Designing a nanobody against a reactive intermediate/imine deaminase

The target is a reactive intermediate/imine deaminase from unclassified Syntrophobacteraceae, possibly one domain of it.

Target sequence: MGLVSVQTQRAPAAVGPYSRAIQAGPWLFVSGQIGLQPGAADLVSADFSAQTRQVLANLGAILADSGYALTDVVAVDAFLMDLGRFAVFNEIYAAFFGDHRPARAAVEVKALPKGAQIEIKCVAYRA

Starting nanobody, numbered sequentially along the chain: EVQLVESGGGLVQAGGSLRLSCVASGITVSIGGMAWYRQPPGNERDWVATIIGSGTDYADSVKGRFTVSRDNAKNTLYLQMNSLEPEDTATYYCWDFRHGIWGQGTLVTVSS

Co-folded model of the target and the binder:
């Protein structure tokens, strides 16, 4: 089964030499998202909570347009500028995923694209 | 079965207000993320507002005029639209991120 690049209008377009997501058989690999509004070049806000909500919304839109539910997400990598904000991230994350608990890593990074405060990448599986 | 049903659309004069409802069945509105989108005639769907937990975010074109909220007792997502402009004319859809589903839409027409 070949690789399929995913297109959607409900999340920001790719801004470089990469795909927004790649489907490989039952697997979907979603590129890291930052808090850009769909169709915009700018972050939704300087506020960490607003950026976190927008990152999750962008991931959700890509998943849905690819035919995957949030419950199909098996792995999440979160990249934060400040792990002191982890509790806030966790509250928003839990509200978004509900009872679903993907495998997760969260790390502090030195910088993110466009000065973002958070980036999240995920992988989904649907048998 | 998961369904979202929008209502509350109609014809309104510029400067007026409408409150849209999105009644959910098979899912709980108080869990996960939900959003409003709109599709102007002959155009693609545009993002309007998102609610995740208690946090809300709005497109710049509607910020200050539109408010999204949930009523857990009625399992309903609302969009309060004030100071409506002709450019707000569109079919409005609610969206559930958890299940990736749309409602059928409700038409709002704003006349000058």
């Amino acid at each position: 089964m070949g690789l399929v690049s995913v297109q959607t209008q409900r999340a920001p377009a790719a801004v470089g030499p990469y795909s927004r997501a790649i489907q490989a058989g039952p697997w979907l690999f979603v590129s890291g998202q930052i808090g850009l509004q769909p169709g915009a070049a700018d972050l939704v806000s300087a506020d960490f909570s607003a950026q976190t909500r927008q990152v999750l919304a962008n991931l959700g839109a890509i998943l849905a347009d690819s035919g995957y539910a949030l419950t199909d997400v098996v792995a999440v990598d979160a990249f934060l500028m400040d792990l002191g904000r982890f509790a806030v991230f966790n509250e928003i994350y839990a509200a978004f995923f509900g009872d679903h608990r993907p495998a997760r890593a969260a790390v502090e990074v030195k910088a993110l694209p466009k000065g973002a405060q958070i980036e999240i990448k995920c992988v989904a599986y649907r048998a | 079965e998961v369904q979202l049903v929008e209502s509350g659309g109609g014809l309104v004069q510029a400067g007026g207000s409408l409150r849209l409802s999105c009644v959910a069945s098979g899912i709980t509105v108080s869990i996960g993320g939900m959003a409003w989108y709109r599709q102007p005639p002959g155009n693609e769907r545009d993002w309007v507002a998102t609610i995740i937990g208690s946090g809300t975010d709005y497109a710049d074109s509607v910020k200050g005029r539109f408010t999204v909220s949930r009523d857990n007792a009625k399992n309903t997502l609302y969009l309060q639209m004030n100071s409506l402009e002709p450019e707000d004319t569109a079919t409005y859809y609610c969206w559930d991120f958890r299940h990736g589903i749309w409602g059928q839409g409700t038409l709002v027409t704003v006349s000058s």

Nothing here is measured experimentally; all structures and effects on binding are computational predictions.

Design 1. Summary for Ile52Thr + Phe97Tyr: a large predicted setback from the starting design. Ile52 in CDR2 rests against the target's Arg53, Ala95 and Phe96, and Phe97 in CDR3 against its Ala57, Gly60 and Phe96. The variant has no reliable pose. Both changes bring a hydroxyl to largely nonpolar helical surface, a possible cause, but their effects cannot be separated.

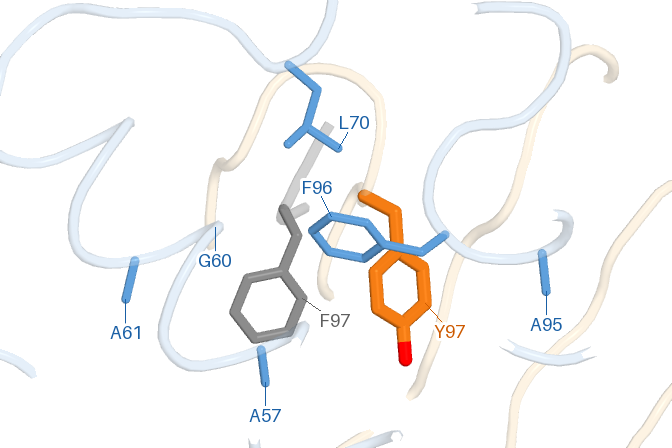
Phe97Tyr near target Ala57, Gly60 and Phe96, with the old side chain in gray, the new in orange and target residues in blue. Throughout, dashed lines are the polar contacts of just the one model drawn; the text follows the consensus of the predictions, so the two can differ.

Design 2. Ile52Val is predicted to be strongly unfavorable for binding. Valine still meets target Arg53, Ala95 and Phe96, so the contacts do not explain the drop. Isoleucine's extra carbon may fill the space more snugly.

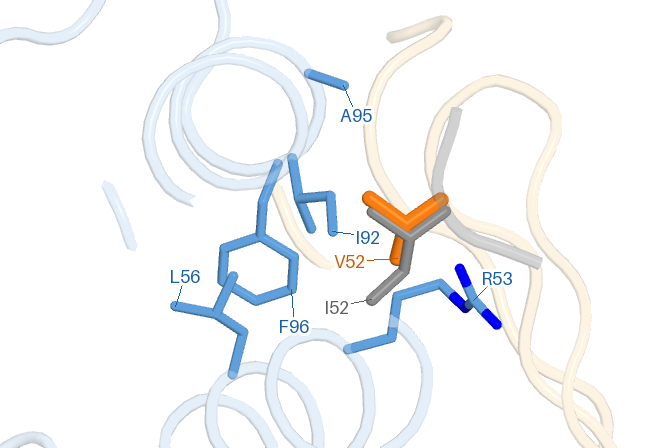
Ile52Val among target Arg53, Ala95 and Phe96.

Design 3. Checked in silico, Gly32Arg looks like a downgrade. Gly32 in CDR1 makes a backbone-to-backbone hydrogen bond with target Ala95, whereas arginine finds no lasting partner. Hydrogen bonds appear elsewhere, including binder Tyr37 to target Arg10 and binder Glu44 to target Gln9, without compensating. A large side chain may disturb the loop's close approach.

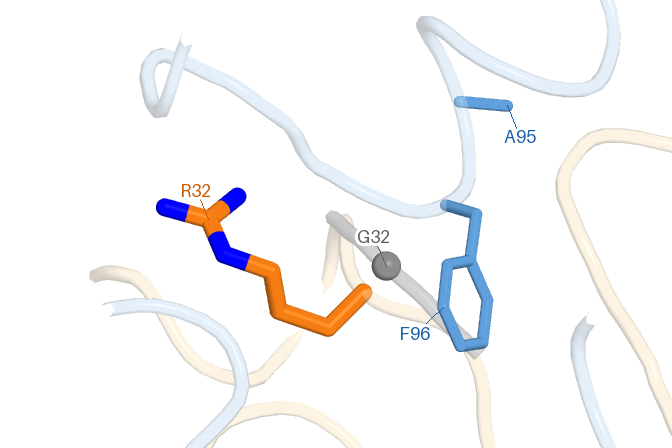
Gly32Arg beside target Ala95 and Phe96.

Design 4. The Gly53Ile + Arg98Ile variant's predicted engagement with the target fades sharply. Gly53 in CDR2 grazes target Ala95, and Arg98 in CDR3 brushes target Ala69, Leu70, Phe97 and Asp99. With both isoleucines, the nanobody cannot be placed confidently. Crowding at 53 or the lost charge at 98 could be responsible.

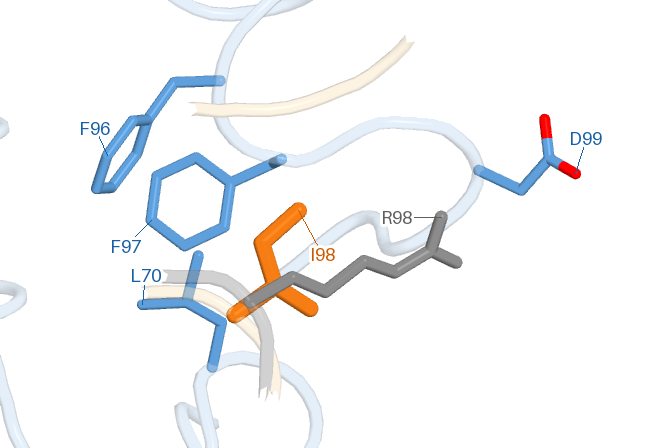
Arg98Ile laid onto the earlier pose, near target Leu70, Phe97 and Asp99.

Design 5. Summary for Ile52Asp: a major computed setback. The packing against target Arg53, Ala95 and Phe96 gives way to an uncertain pose. Despite the nearby arginine, this site seems to need hydrophobic bulk, and burying a carboxylate is generally costly.

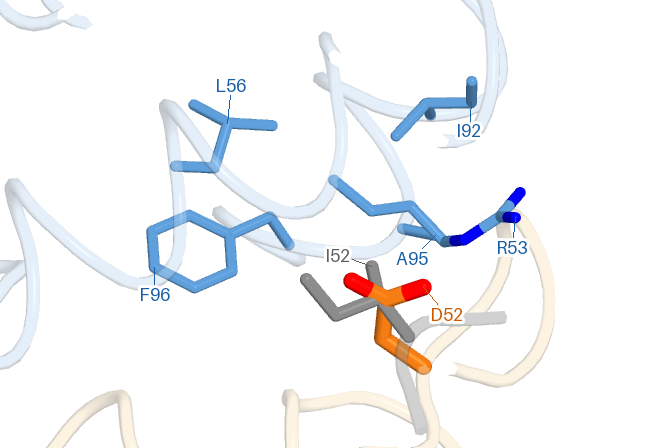
Ile52Asp laid onto the earlier pose, among target Arg53, Ala95 and Phe96.

Design 6. Arg98Lys is predicted to be neutral for binding. Lysine keeps the light contact with target Ala69 and Leu70 but no longer reaches target Phe97 or Asp99, while binder Tyr37 gains a hydrogen bond to the backbone of target Arg10. Either long, positive side chain seems acceptable here. The change is not kept.

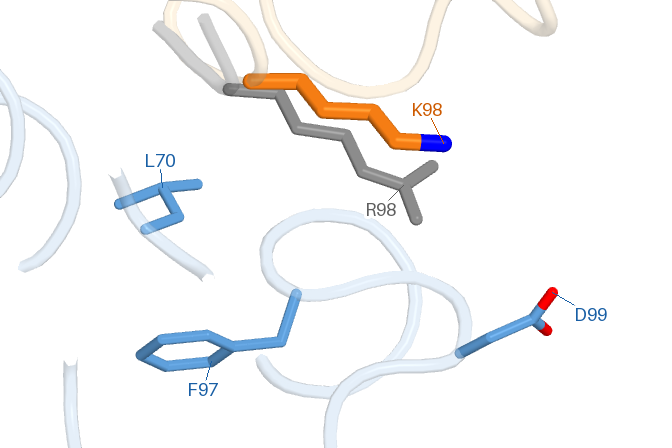
Arg98Lys near target Leu70, Phe97 and Asp99.

Design 7. Checked in silico, Tyr58Thr looks like a wash. Neither residue at this CDR2 position holds a contact with the target, which probably explains why the ring is dispensable. Tyr58 stays.

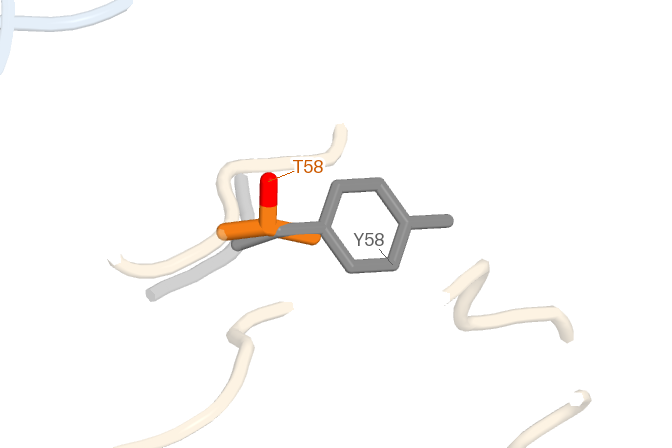
Tyr58Thr, with no target residue close enough to draw.

Design 8. The Gly53Trp variant's modelled engagement with the target falls steeply. Glycine just reaches target Ala95, and tryptophan leaves no dependable pose. As the isoleucine in design 4 also suggests, this CDR2 turn may lack room for a large side chain or need glycine's backbone freedom.

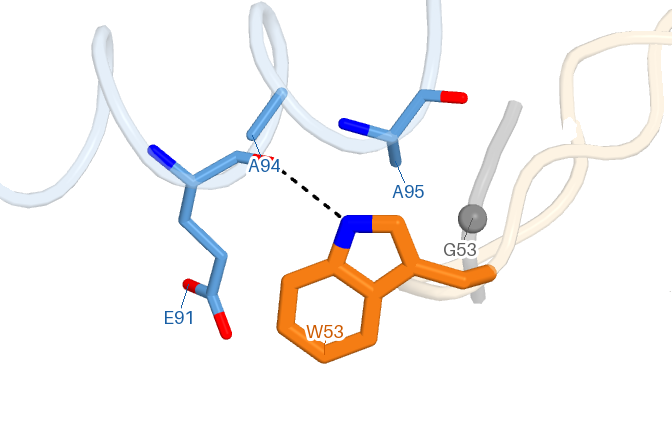
Gly53Trp near target Glu91, Ala94 and Ala95.

Design 9. Summary for Trp95Glu: a neutral change in the prediction. This CDR3 position trades packing on target Ala64 for a salt bridge with target Arg10. The charge pair apparently offsets the lost nonpolar contact, and Trp95 is retained.

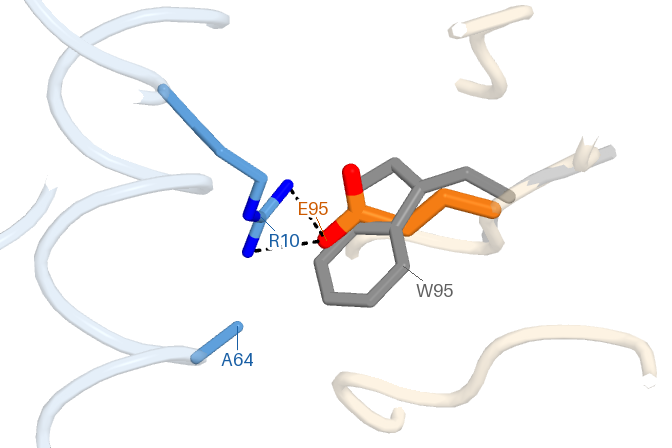
Trp95Glu with target Arg10 and Ala64.

Design 10. Asp57Ser is computed to be unfavorable for binding. Asp57 in CDR2 forms a salt bridge with target Arg53, while serine only skims that residue and target Ala50. Losing the negative charge is the likely cost.

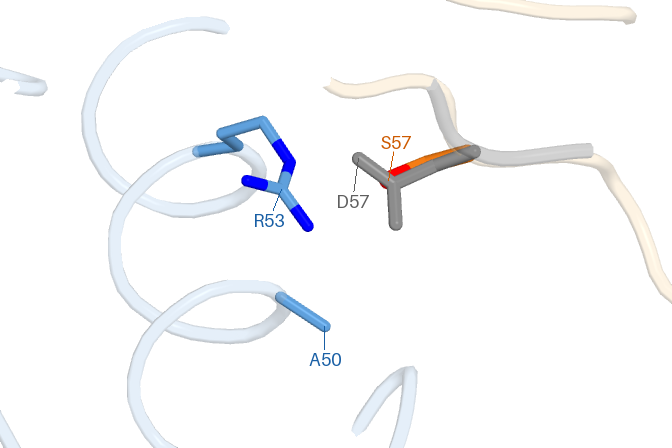
Asp57Ser beside target Ala50 and Arg53.

Design 11. Checked in silico, Gly32His + Gly33Lys looks like a severe downgrade. These CDR1 glycines lie against the target, Gly32 hydrogen-bonded to its Ala95 and Gly33 lightly touching its Ala95 and Phe96. No trustworthy pose remains. The added bulk plausibly crowds the helix, though neither change can be singled out.

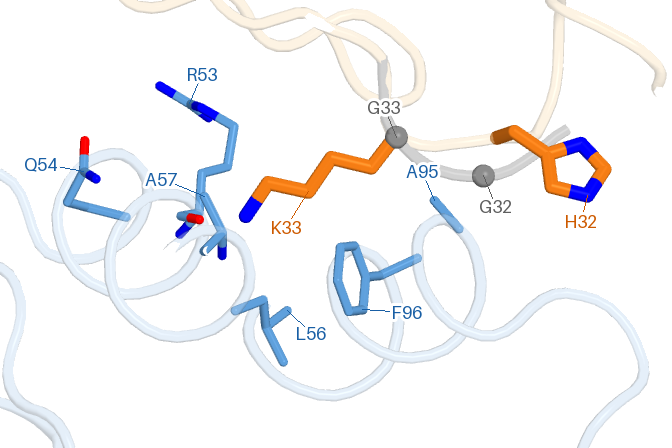
Gly32His + Gly33Lys laid onto the earlier pose, near target Ala57, Ala95 and Phe96.

Design 12. The Ile31Pro variant's predicted engagement with the target intensifies. Ile31 in CDR1 has no stable contact, but proline packs against target Ala95. Binder Gly32 loses its hydrogen bond to that residue and binder Ile52 its packing there, so neither contact appears essential. Proline may stiffen the loop while offering a compact nonpolar face. This becomes the best design so far.

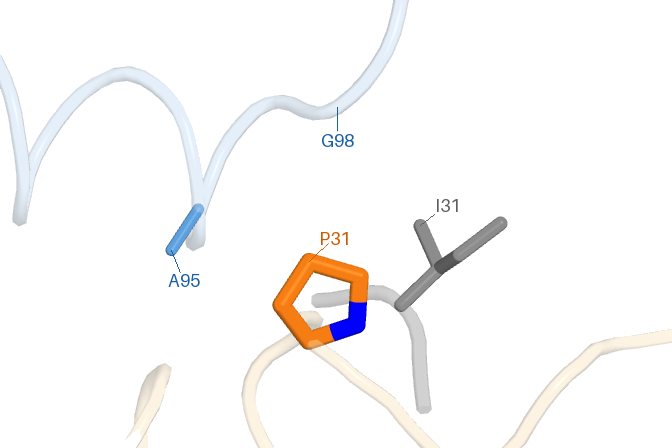
Ile31Pro beside target Ala95 and Gly98.

Design 13. Summary for Asp57Trp: a large predicted setback from design 12. The aspartate pairs with target Arg53, and its replacement leaves the pose unresolved. Like serine, tryptophan removes the charge, and its size may add crowding.

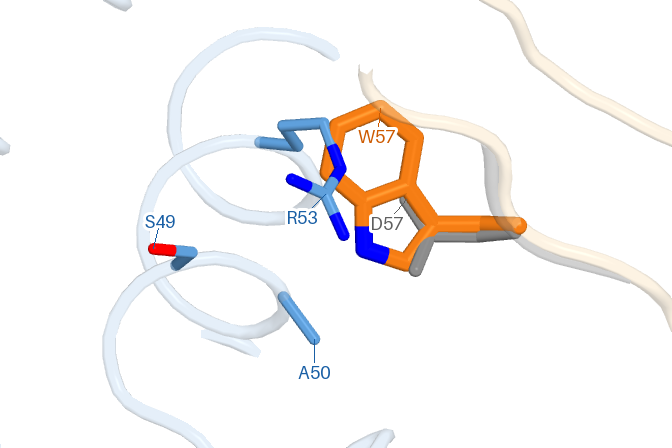
Asp57Trp laid onto the earlier pose, near target Ser49, Ala50 and Arg53.

Design 14. Gly32Leu + Gly55Glu is predicted to be highly unfavorable for binding. Gly32 now only grazes target Ala95, and Gly55 in CDR2 sits at the fringe of target Arg53. The variant yields no convincing pose. Another bulky residue at 32 fits the earlier losses there, but the glutamate may share the blame.

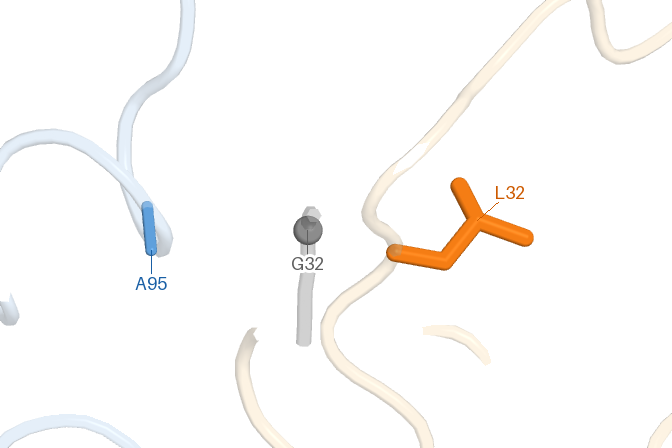
Gly32Leu beside target Ala95.

Design 15. Checked in silico, Thr56Ala looks like an upgrade. Both residues make only slight contact with target Arg53, but binder Ile52 regains its packing on target Ala95. The benefit may be indirect, with the smaller side chain letting CDR2 settle. The best design so far now carries Ile31Pro + Thr56Ala.

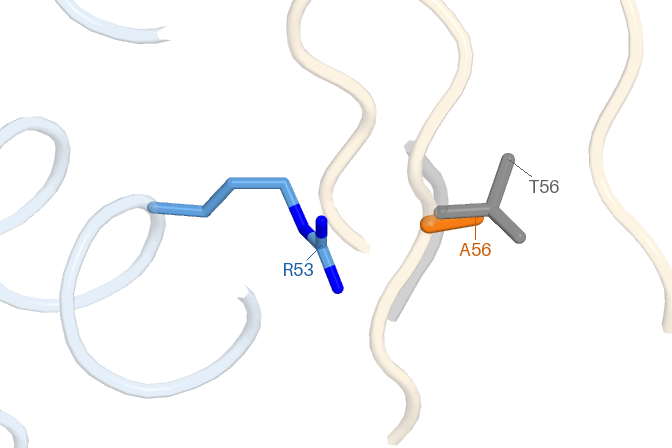
Thr56Ala beside target Arg53.

Design 16. The Thr50Asn + Asp57Glu variant's computed engagement with the target strengthens. In CDR2, Thr50 scarcely reaches target Ala57, whereas asparagine packs on it and hydrogen-bonds to target Gln54. Glutamate keeps aspartate's salt bridge to target Arg53 and packing on target Ala50, and adds packing on target Val44 and Arg53. In the framework, Trp47 gains contact with target Gln54 and Asp60 a hydrogen bond to target Gln37, while CDR3's Trp95 loses a contact with target Arg10. The amide and the longer acid both plausibly help, but neither is tested alone. Both are carried forward.

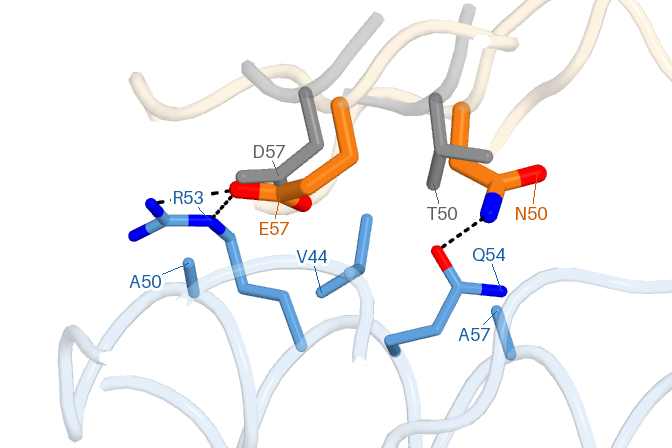
Thr50Asn + Asp57Glu with target Val44, Ala50, Arg53, Gln54 and Ala57.

Design 17. Summary for Gly100Tyr: a predicted setback from design 16. Gly100 in CDR3 lightly touches target Ala64, and tyrosine packs against it. The added contact does not explain the loss, though the loop may depend on glycine's flexibility. Gly100 stays.

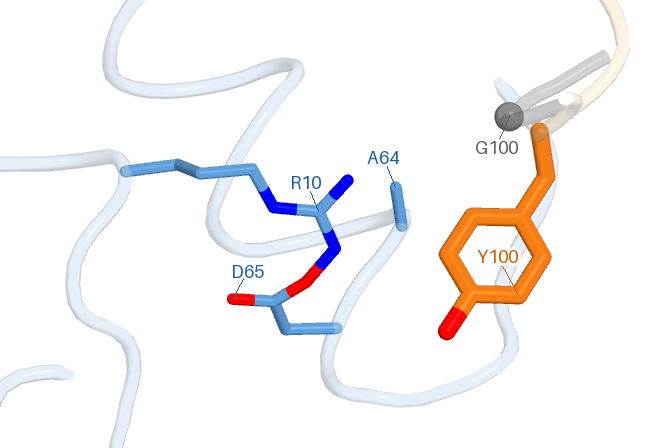
Gly100Tyr near target Arg10, Ala64 and Asp65.

The best design overall is design 16, carrying Ile31Pro + Thr50Asn + Thr56Ala + Asp57Glu. Its predicted binding is far better than that of the starting design, and its interface is modelled with confidence.

Final sequence: EVQLVESGGGLVQAGGSLRLSCVASGITVSPGGMAWYRQPPGNERDWVANIIGSGAEYADSVKGRFTVSRDNAKNTLYLQMNSLEPEDTATYYCWDFRHGIWGQGTLVTVSS

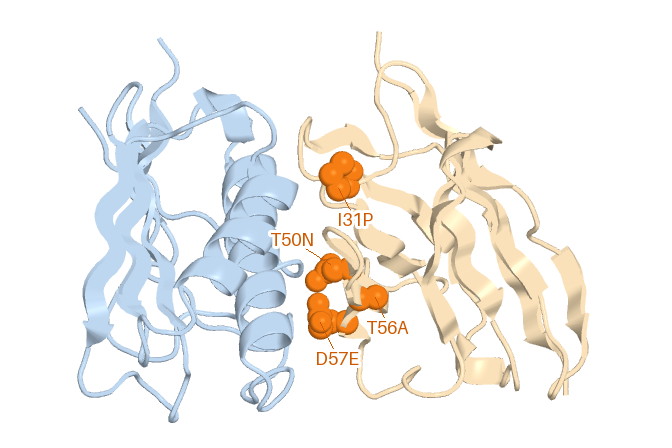
The final complex, with the target in pale blue, the binder in pale orange and side chains that differ from the start as orange spheres.

Against this target, the predictions favor nonpolar side chains on the helical surface. In the binder, Pro31 meets target Ala95, Ile52 meets target Arg53 and Phe96, and Phe97 covers target Ala57, Gly60 and Phe96. At 52, even valine is a poor substitute for isoleucine. Binder Trp95 rests on target Ala64, although a glutamate pairing with target Arg10 does about as well.

Beside this packing, the predictions favor an acid at binder position 57 for target Arg53, best seen as Glu57 together with Asn50, whose amide bonds to target Gln54. Small alanine is preferred to threonine at binder position 56. The framework, left unchanged throughout, contacts mainly the target's loops: Tyr37 and Trp102 pack on target Arg10, Glu44 bonds to target Gln9, Trp47 lies against target Gln37, Pro38 and Gln54, and Asp60 bonds to target Gln37.

The predictions argue against a shorter or polar residue at binder position 52, loss of the charge at 57, and bulky replacements for the glycines at 32, 53 and 100. Binder Gly33 and Gly55 are changed only alongside Gly32, so the case for keeping them is less certain.